How does a small binder grip a mostly helical surface where acidic side chains, which prefer water, lie close to greasy ones, which prefer cover? That is the problem posed by this site on a CdiI immunity protein domain-containing protein from Microbacterium hydrocarbonoxydans. Nothing here is measured: every structure and every binding outcome is computed, a prediction made by a model.

The target: MLRALVTWDGDPAQLTRELLSSPPFVRSGLVVLRLQDIDAAIRRFVSGRASAEDLADWAECVHTVEDIDLDDAARDLIAQALFELSTPELFGSMEDISTSLLRRISSS

The starting binder, a nanobody: QVQLVESGGGLVQPGRSLRLSCAASGYTISSRSVAWYRQAPGKQRELVASIFLRSLIFYADSVKGRFTISRDNGKNTVYLQMNSLKPEDTAVYYCNVGGKLYWGQGTQVTVSS

Here is the predicted structure of the unmutated complex.
Amino acid sequence: MLRALVTWDGDPAQLTRELLSSPPFVRSGLVVLRLQDIDAAIRRFVSGRASAEDLADWAECVHTVEDIDLDDAARDLIAQALFELSTPELFGSMEDISTSLLRRISSS
Amino acid sequence: QVQLVESGGGLVQPGRSLRLSCAASGYTISSRSVAWYRQAPGKQRELVASIFLRSLIFYADSVKGRFTISRDNGKNTVYLQMNSLKPEDTAVYYCNVGGKLYWGQGTQVTVSS
């Protein structure tokens, strides 16, 4: 269920509701969010397979679940990306945010 | 059942300080995003301050240097220290945890001479 949320394999809102209604988990067999997961989510939007609202909802759901860890190698960029994607009204259009993030991910 | 209870609002003169508190129950805030939003009459709700994913701290430009968000994980409580209050800070302030999932009922802050 955590891996499905991170890889956007299903409805993020439904997966999150199921995860949040479950008892807290001990972190064994960790799920790690990596830059490639951010990249894939953005490209789903860029290719027209998801709306701007869908991408924002995915980012909102992913940062809500405490059992998802961030890849240490890119922790700051991942956190910044999730913040920008989940609060696009602070940063501009989703198109501009996506273009900027894809460039920042490719140069990391 | 998740419950967020804000307190600490009130009527104050410009230049004074207030500290808002948001006590959470039914939800552990220690590793989660926490935030304060505000809504002035006739305006859209806006993000004032947040602690995103335990470490990324954001402040709206209009409050930088005056407001400080913090949390006490032992008390499961989020705070907003508001210094040098201005009339334009007048709004209902809402506590938010877990992204857009959980909201408090709001507390009124009025800054008037």

Residues are numbered sequentially along each chain, without antibody conventions. Every change is in the binder, and each mutant is compared with the parent sequence, the best design so far.

## Mutant 1

Is p.Gly98Tyr/p.Lys100Gln expected to increase affinity for the target?

Result: No; a decrease is expected. In the parent's CDR3, Gly98 grazes target Thr64, while Lys100 lies against target Glu60 and hydrogen-bonds to it through its own backbone. The mutant has no reliable pose, so added bulk and lost charge both remain suspects. The parent stays.

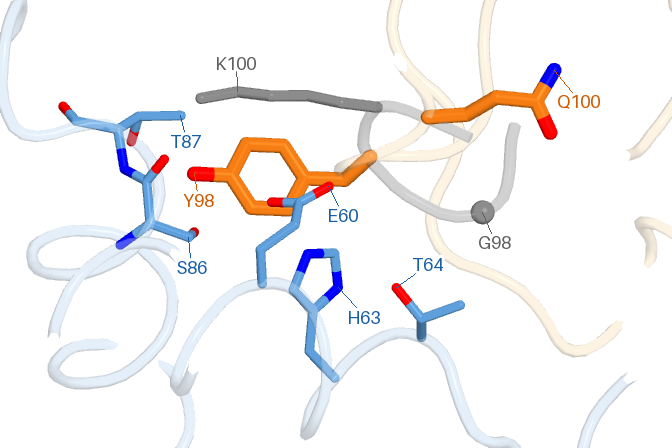
Close-up of p.Gly98Tyr/p.Lys100Gln near target Glu60 and Thr64, with old side chains gray, new ones orange and target residues blue. In every panel, a dashed line is a polar contact in that particular model; the text goes by what most predictions agree on, which may be fewer bonds.

## Mutant 2

What does p.Tyr27His/p.Ile29Val do to affinity?

Result: It raises predicted affinity, and both changes are kept. In CDR1, Tyr27 only brushes target Thr64, and neither new residue makes a steady contact. Elsewhere, binder Tyr102 settles against target Leu20, and binder Arg54 is no longer close to the like charge of target Arg75. The benefit may be indirect.

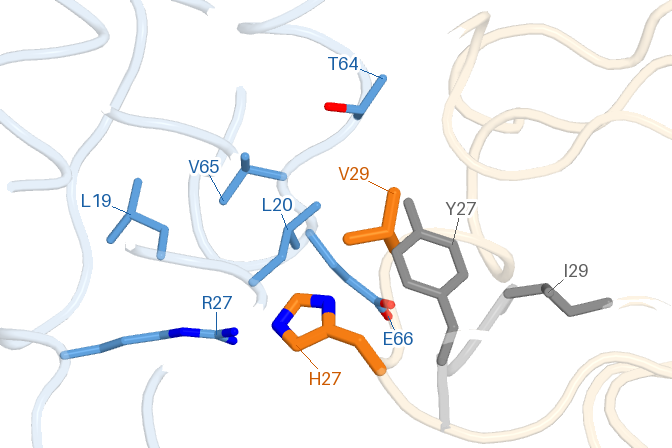
Close-up of p.Tyr27His/p.Ile29Val with target Leu20, Thr64 and Glu66.

## Mutant 3

Does p.Phe52His/p.Phe58Ser help, hurt, or make no difference?

Result: It hurts predicted binding badly. In and around CDR2, Phe52 covers target His63, Leu82 and Phe83, and Phe58 covers target Phe83 and Leu90. With polar replacements, the model cannot place the binder confidently, plausibly because this greasy patch loses its partners. We keep the parent.

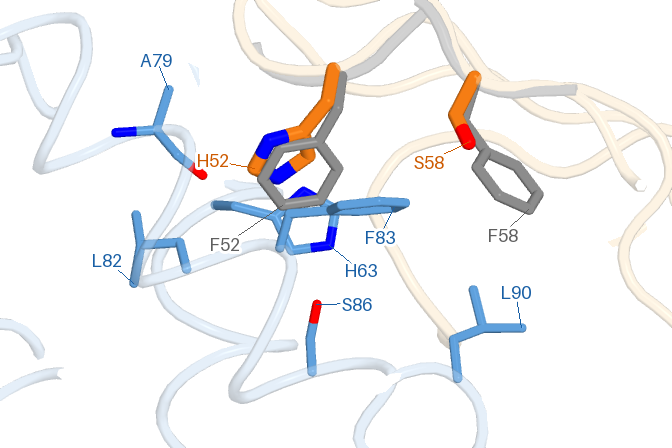
Close-up of p.Phe52His/p.Phe58Ser with target His63, Leu82, Phe83 and Leu90.

## Mutant 4

What is p.Phe58Tyr/p.Leu101Phe likely to do to binding?

Result: The model says it will likely enhance it. Tyr58 preserves the ring contacts with target Phe83 and Leu90. In CDR3, Leu101 only skims target Thr16, Leu20 and Thr64, whereas Phe101 presses against target Thr16, Glu60 and Cys61. Better filling is a reasonable explanation, though the changes are not separated. Both go forward.

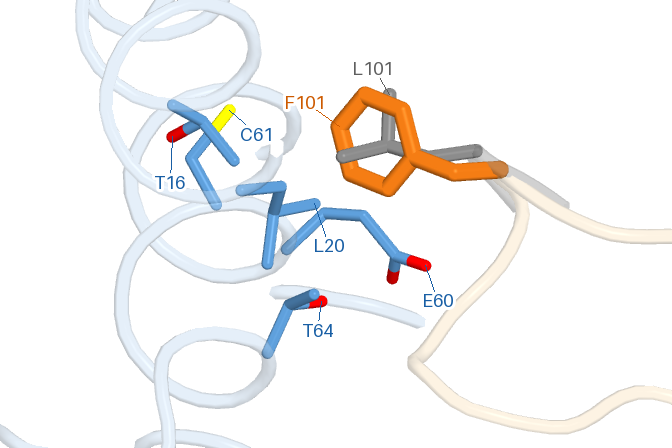
Close-up of p.Leu101Phe with target Thr16, Glu60 and Cys61.

## Mutant 5

Does the p.Gly99Lys mutant hold the target more tightly?

Result: Seemingly yes, by prediction, and it becomes the parent. Gly99 hardly reaches target Glu60 and Thr64. Lys99 lies along target Glu60, bonds to it through its own backbone, hydrogen-bonds to the backbone of target Ser86 and forms a salt bridge with target Glu89.

Binder Lys100 trades target Glu60 for a salt bridge with target Asp57. Binder Phe101 gains target Arg17, while framework Leu47 loses target Phe83. The extra positive charge probably lets CDR3 pair with more of this acidic surface.

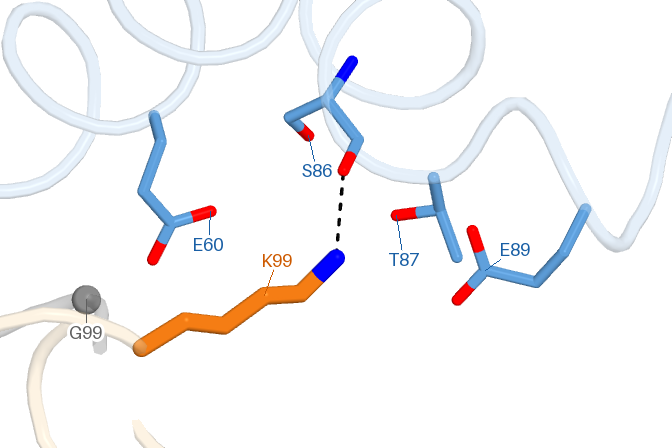
Close-up of p.Gly99Lys with target Glu60, Ser86 and Glu89.

## Mutant 6

Is p.Ser33Glu/p.Lys99Gly predicted to bind more strongly?

Result: No, it appears to bind far more weakly, with no dependable pose, and is dropped. In the parent, CDR1's Ser33 hydrogen-bonds to target His63 and Lys99 engages the acids. Notice that this sequence is mutant 4 plus Glu33. Since mutant 4 does dock, the glutamate seems harmful in itself, perhaps through size or charge.

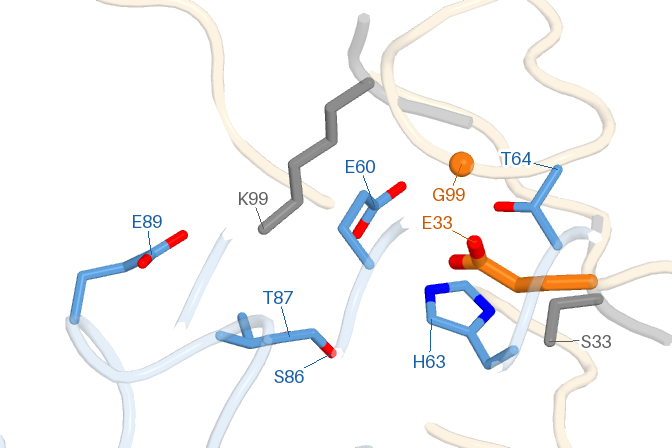
Close-up of p.Ser33Glu/p.Lys99Gly with target Glu60, His63 and Glu89.

## Mutant 7

Should we expect p.Tyr58Ser to increase affinity?

Result: No; a decrease is expected, so Tyr58 stays. The ring spans target Phe83 and Leu90, but serine reaches only Phe83. Both side chains carry a hydroxyl, and phenylalanine makes the same contacts as tyrosine, so the ring's reach is probably what matters.

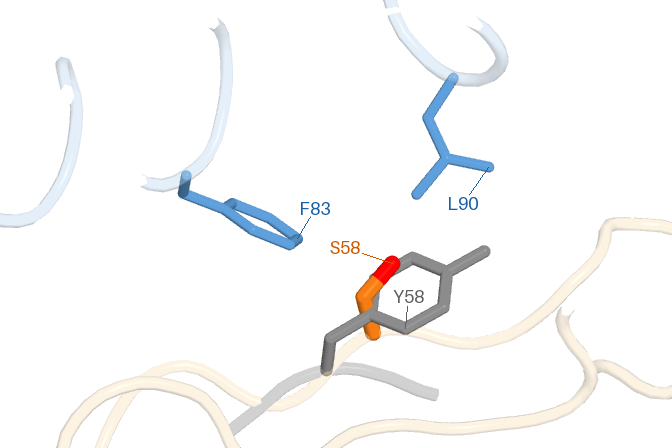
Close-up of p.Tyr58Ser with target Phe83 and Leu90.

## Mutant 8

What does p.Ser31Arg/p.Arg32Trp do to affinity?

Result: It lowers predicted affinity sharply, and the parent stands. In CDR1, Arg31 improves on serine's faint touch, lying against target Glu66 and bonding to its backbone. But Arg32's contacts with target His63 and Glu66 disappear, along with its hydrogen bonds to the backbone of target Val65 and Ile68. Trp32 instead meets target Leu20 and the backbone of Thr64. Arginine can donate several hydrogen bonds at once, which may be hard to replace.

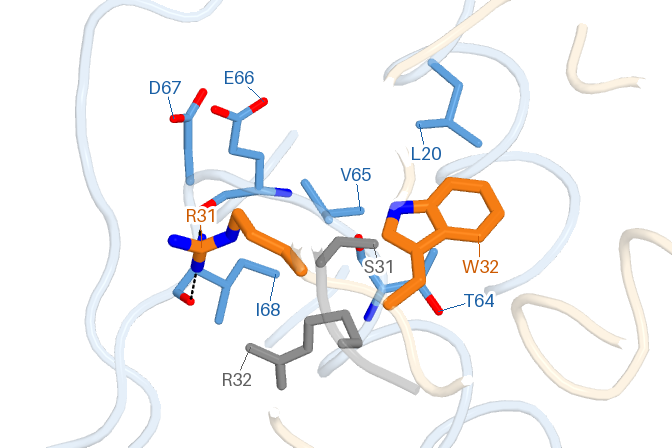
Close-up of p.Ser31Arg/p.Arg32Trp with target Leu20, Val65, Glu66 and Ile68.

## Mutant 9

How would you rate p.Phe52Val: helpful, harmful or neutral?

Result: Very harmful to predicted binding, so Phe52 remains. Valine still touches target His63 and Phe83 but loses Leu82. New hydrogen bonds from binder Arg32 and Ser33 to the target backbone do not compensate. Being hydrophobic is apparently not enough here; the position seems to need a large nonpolar ring.

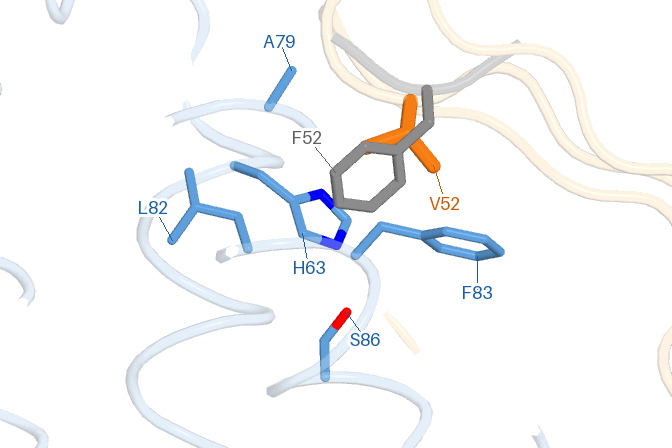
Close-up of p.Phe52Val with target His63, Leu82 and Phe83.

## Mutant 10

What is the likely effect of p.Ser33Glu/p.Lys100Pro on binding?

Result: A large predicted loss, and neither change is kept. No credible pose emerges. The changes remove the serine bonded to target His63 and the lysine paired with target Asp57. Proline also restricts the backbone, but with Glu33 present we cannot judge its share.

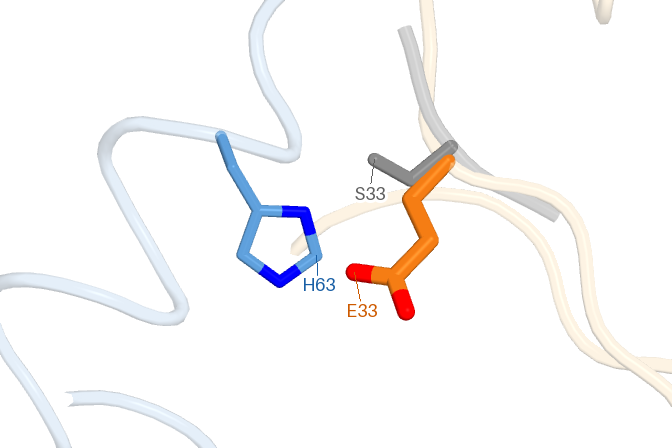
Close-up of p.Ser33Glu with target His63.

## Mutant 11

Does p.Ser31Pro/p.Arg54Ser give a tighter hold?

Result: Seemingly yes, in the model, and both changes are adopted. Pro31, like serine, scarcely touches target Glu66, and position 54 in CDR2 has no steady partner before or after. Binder Leu53 and Leu56 gain target Leu70 and Gln80 respectively, while binder Lys100 loses its packing against target Asp57. The loops may sit better, but the changed residues' own contacts do not explain the gain.

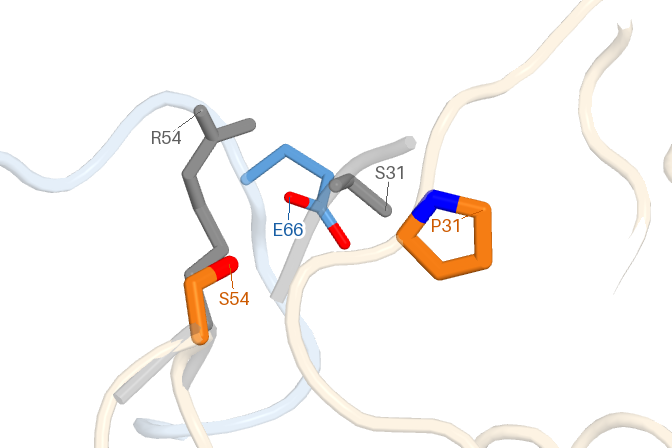
Close-up of p.Ser31Pro/p.Arg54Ser with target Glu66.

## Mutant 12

Is p.Val29Met/p.Ser55Val predicted to bind more strongly?

Result: Yes, it appears to, and it becomes the parent. Position 29 still has no lasting target contact. In CDR2, Ser55 merely brushes target Arg75 and Ala79, whereas Val55 nestles against both and against Asp76. Even charged residues offer carbon surface to cover, which may explain the gain, although Met29 could contribute indirectly.

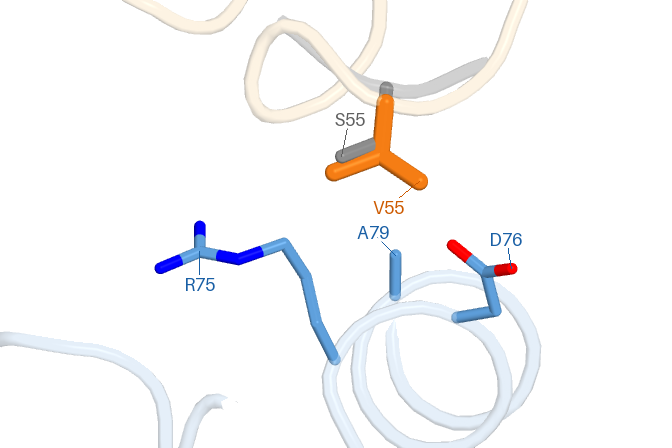
Close-up of p.Ser55Val with target Arg75, Asp76 and Ala79.

## Mutant 13

Is p.His27Tyr/p.Lys99Gly expected to raise affinity?

Result: No; a large decrease is expected, and we keep the parent. By now His27 bonds to the backbone of target Leu20 and touches Pro24; tyrosine turns to target Glu66 instead. Gly99 gives up lysine's salt bridge, now with target Glu60, and its bond to target Ser86. Binder Lys100 retreats from target Asp57 to Glu60, and binder Phe101 loses target Arg17. This largely reverses mutant 5, pointing to Lys99 without clearing Tyr27.

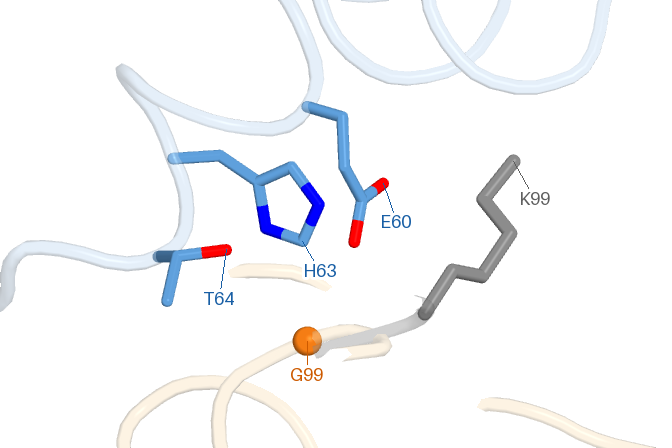
Close-up of p.Lys99Gly with target Glu60, His63 and Thr64.

## Mutant 14

What does p.Ser33Tyr/p.Phe101Met do to affinity?

Result: It lowers predicted affinity greatly and is discarded. The parent's Phe101 now rests on target Thr16, Arg17, Leu20, Cys61 and Thr64, and Ser33 still bonds to target His63. The mutant finds no convincing pose. Tyrosine may crowd the serine's place, methionine may fill the ring's place poorly, or both.

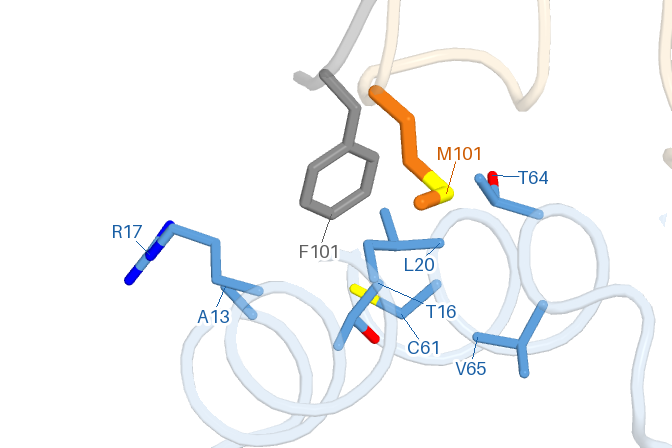
Close-up of p.Phe101Met with target Thr16, Arg17, Leu20, Cys61 and Thr64.

## Mutant 15

Is p.Leu56Thr/p.Phe101His a help, a hindrance, or neither?

Result: A serious hindrance to predicted binding; the parent stays. CDR2's Leu56 lies against target Ala79, Gln80 and Phe83, which threonine only grazes. His101 retains just target Thr64, and binder Tyr102 loses target Leu20. Smaller, more polar side chains seem to leave both patches poorly covered.

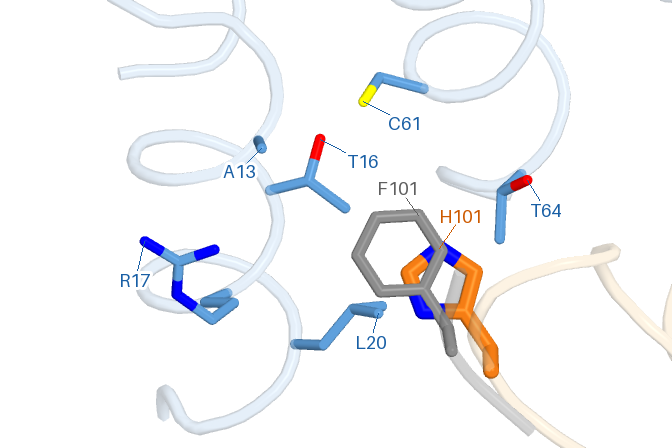
Close-up of p.Phe101His with target Thr16, Arg17, Leu20, Cys61 and Thr64.

## Mutant 16

What is p.His27Tyr/p.Lys100Asp likely to do to binding?

Result: Likely diminish it, the model says, so neither change survives. Tyr27 loses histidine's contacts with target Leu20 and Pro24 and finds no stable substitute. Asp100 puts a negative charge beside target Asp57, where lysine makes a salt bridge. Repulsion is a plausible cause, alongside the lost histidine.

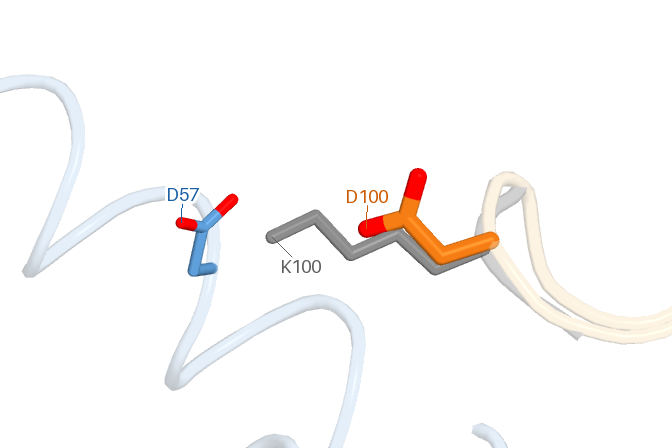
Close-up of p.Lys100Asp with target Asp57.

## Mutant 17

Does the p.Ser33His/p.Lys99Asn mutant grip more tightly?

Result: Seemingly not; its predicted grip loosens greatly, and the parent is retained. No trustworthy pose remains. Asparagine cannot replace lysine's salt bridge with target Glu60, and histidine may be too large for serine's place beside target His63.

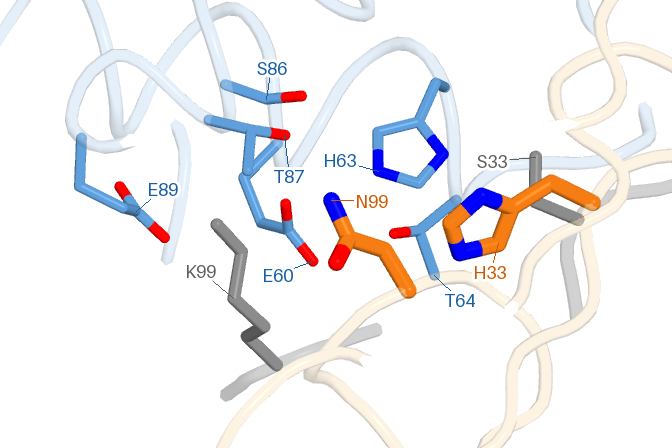
Close-up of p.Ser33His/p.Lys99Asn with target Glu60, His63 and Ser86.

## What does this target want?

The best design is mutant 12, with a confidently modelled interface and far better predicted binding than the start.

Its sequence: QVQLVESGGGLVQPGRSLRLSCAASGHTMSPRSVAWYRQAPGKQRELVASIFLSVLIYYADSVKGRFTISRDNGKNTVYLQMNSLKPEDTAVYYCNVGKKFYWGQGTQVTVSS

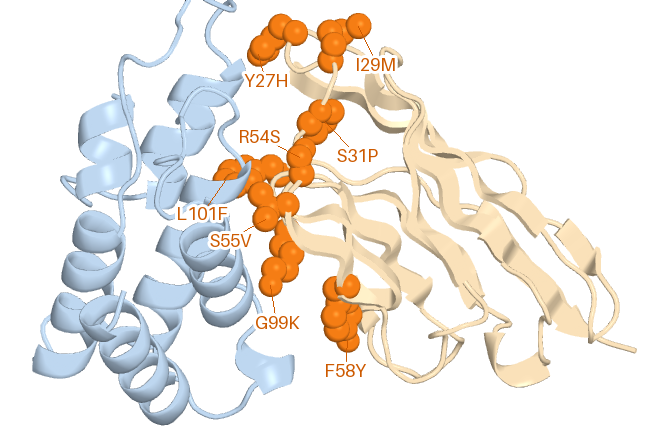
The whole final complex, with the target pale blue, the binder pale orange and side chains that differ from the start as orange spheres.

The predictions favor broad hydrophobic cover around target Ala79, Leu82, Phe83 and Leu90. Binder Phe52 and a ring at 58 have the clearest support, joined by Leu53, Val55, Leu56 and framework Leu47. Binder Phe101 and Tyr102 cover another patch around target Leu20.

For target Glu60 and Asp57, they favor lysines at binder positions 99 and 100, with the evidence strongest for 99. In CDR1, they favor His27 beside target Leu20, Arg32 bonding to the target's Val65 to Ile68 stretch, and a small Ser33 facing target His63.

They disfavor shrinking the rings or making them much more polar, and putting an acid at binder position 100. Every larger residue tried at binder position 33 also comes with a lost pose, though always in a mutant carrying a second change.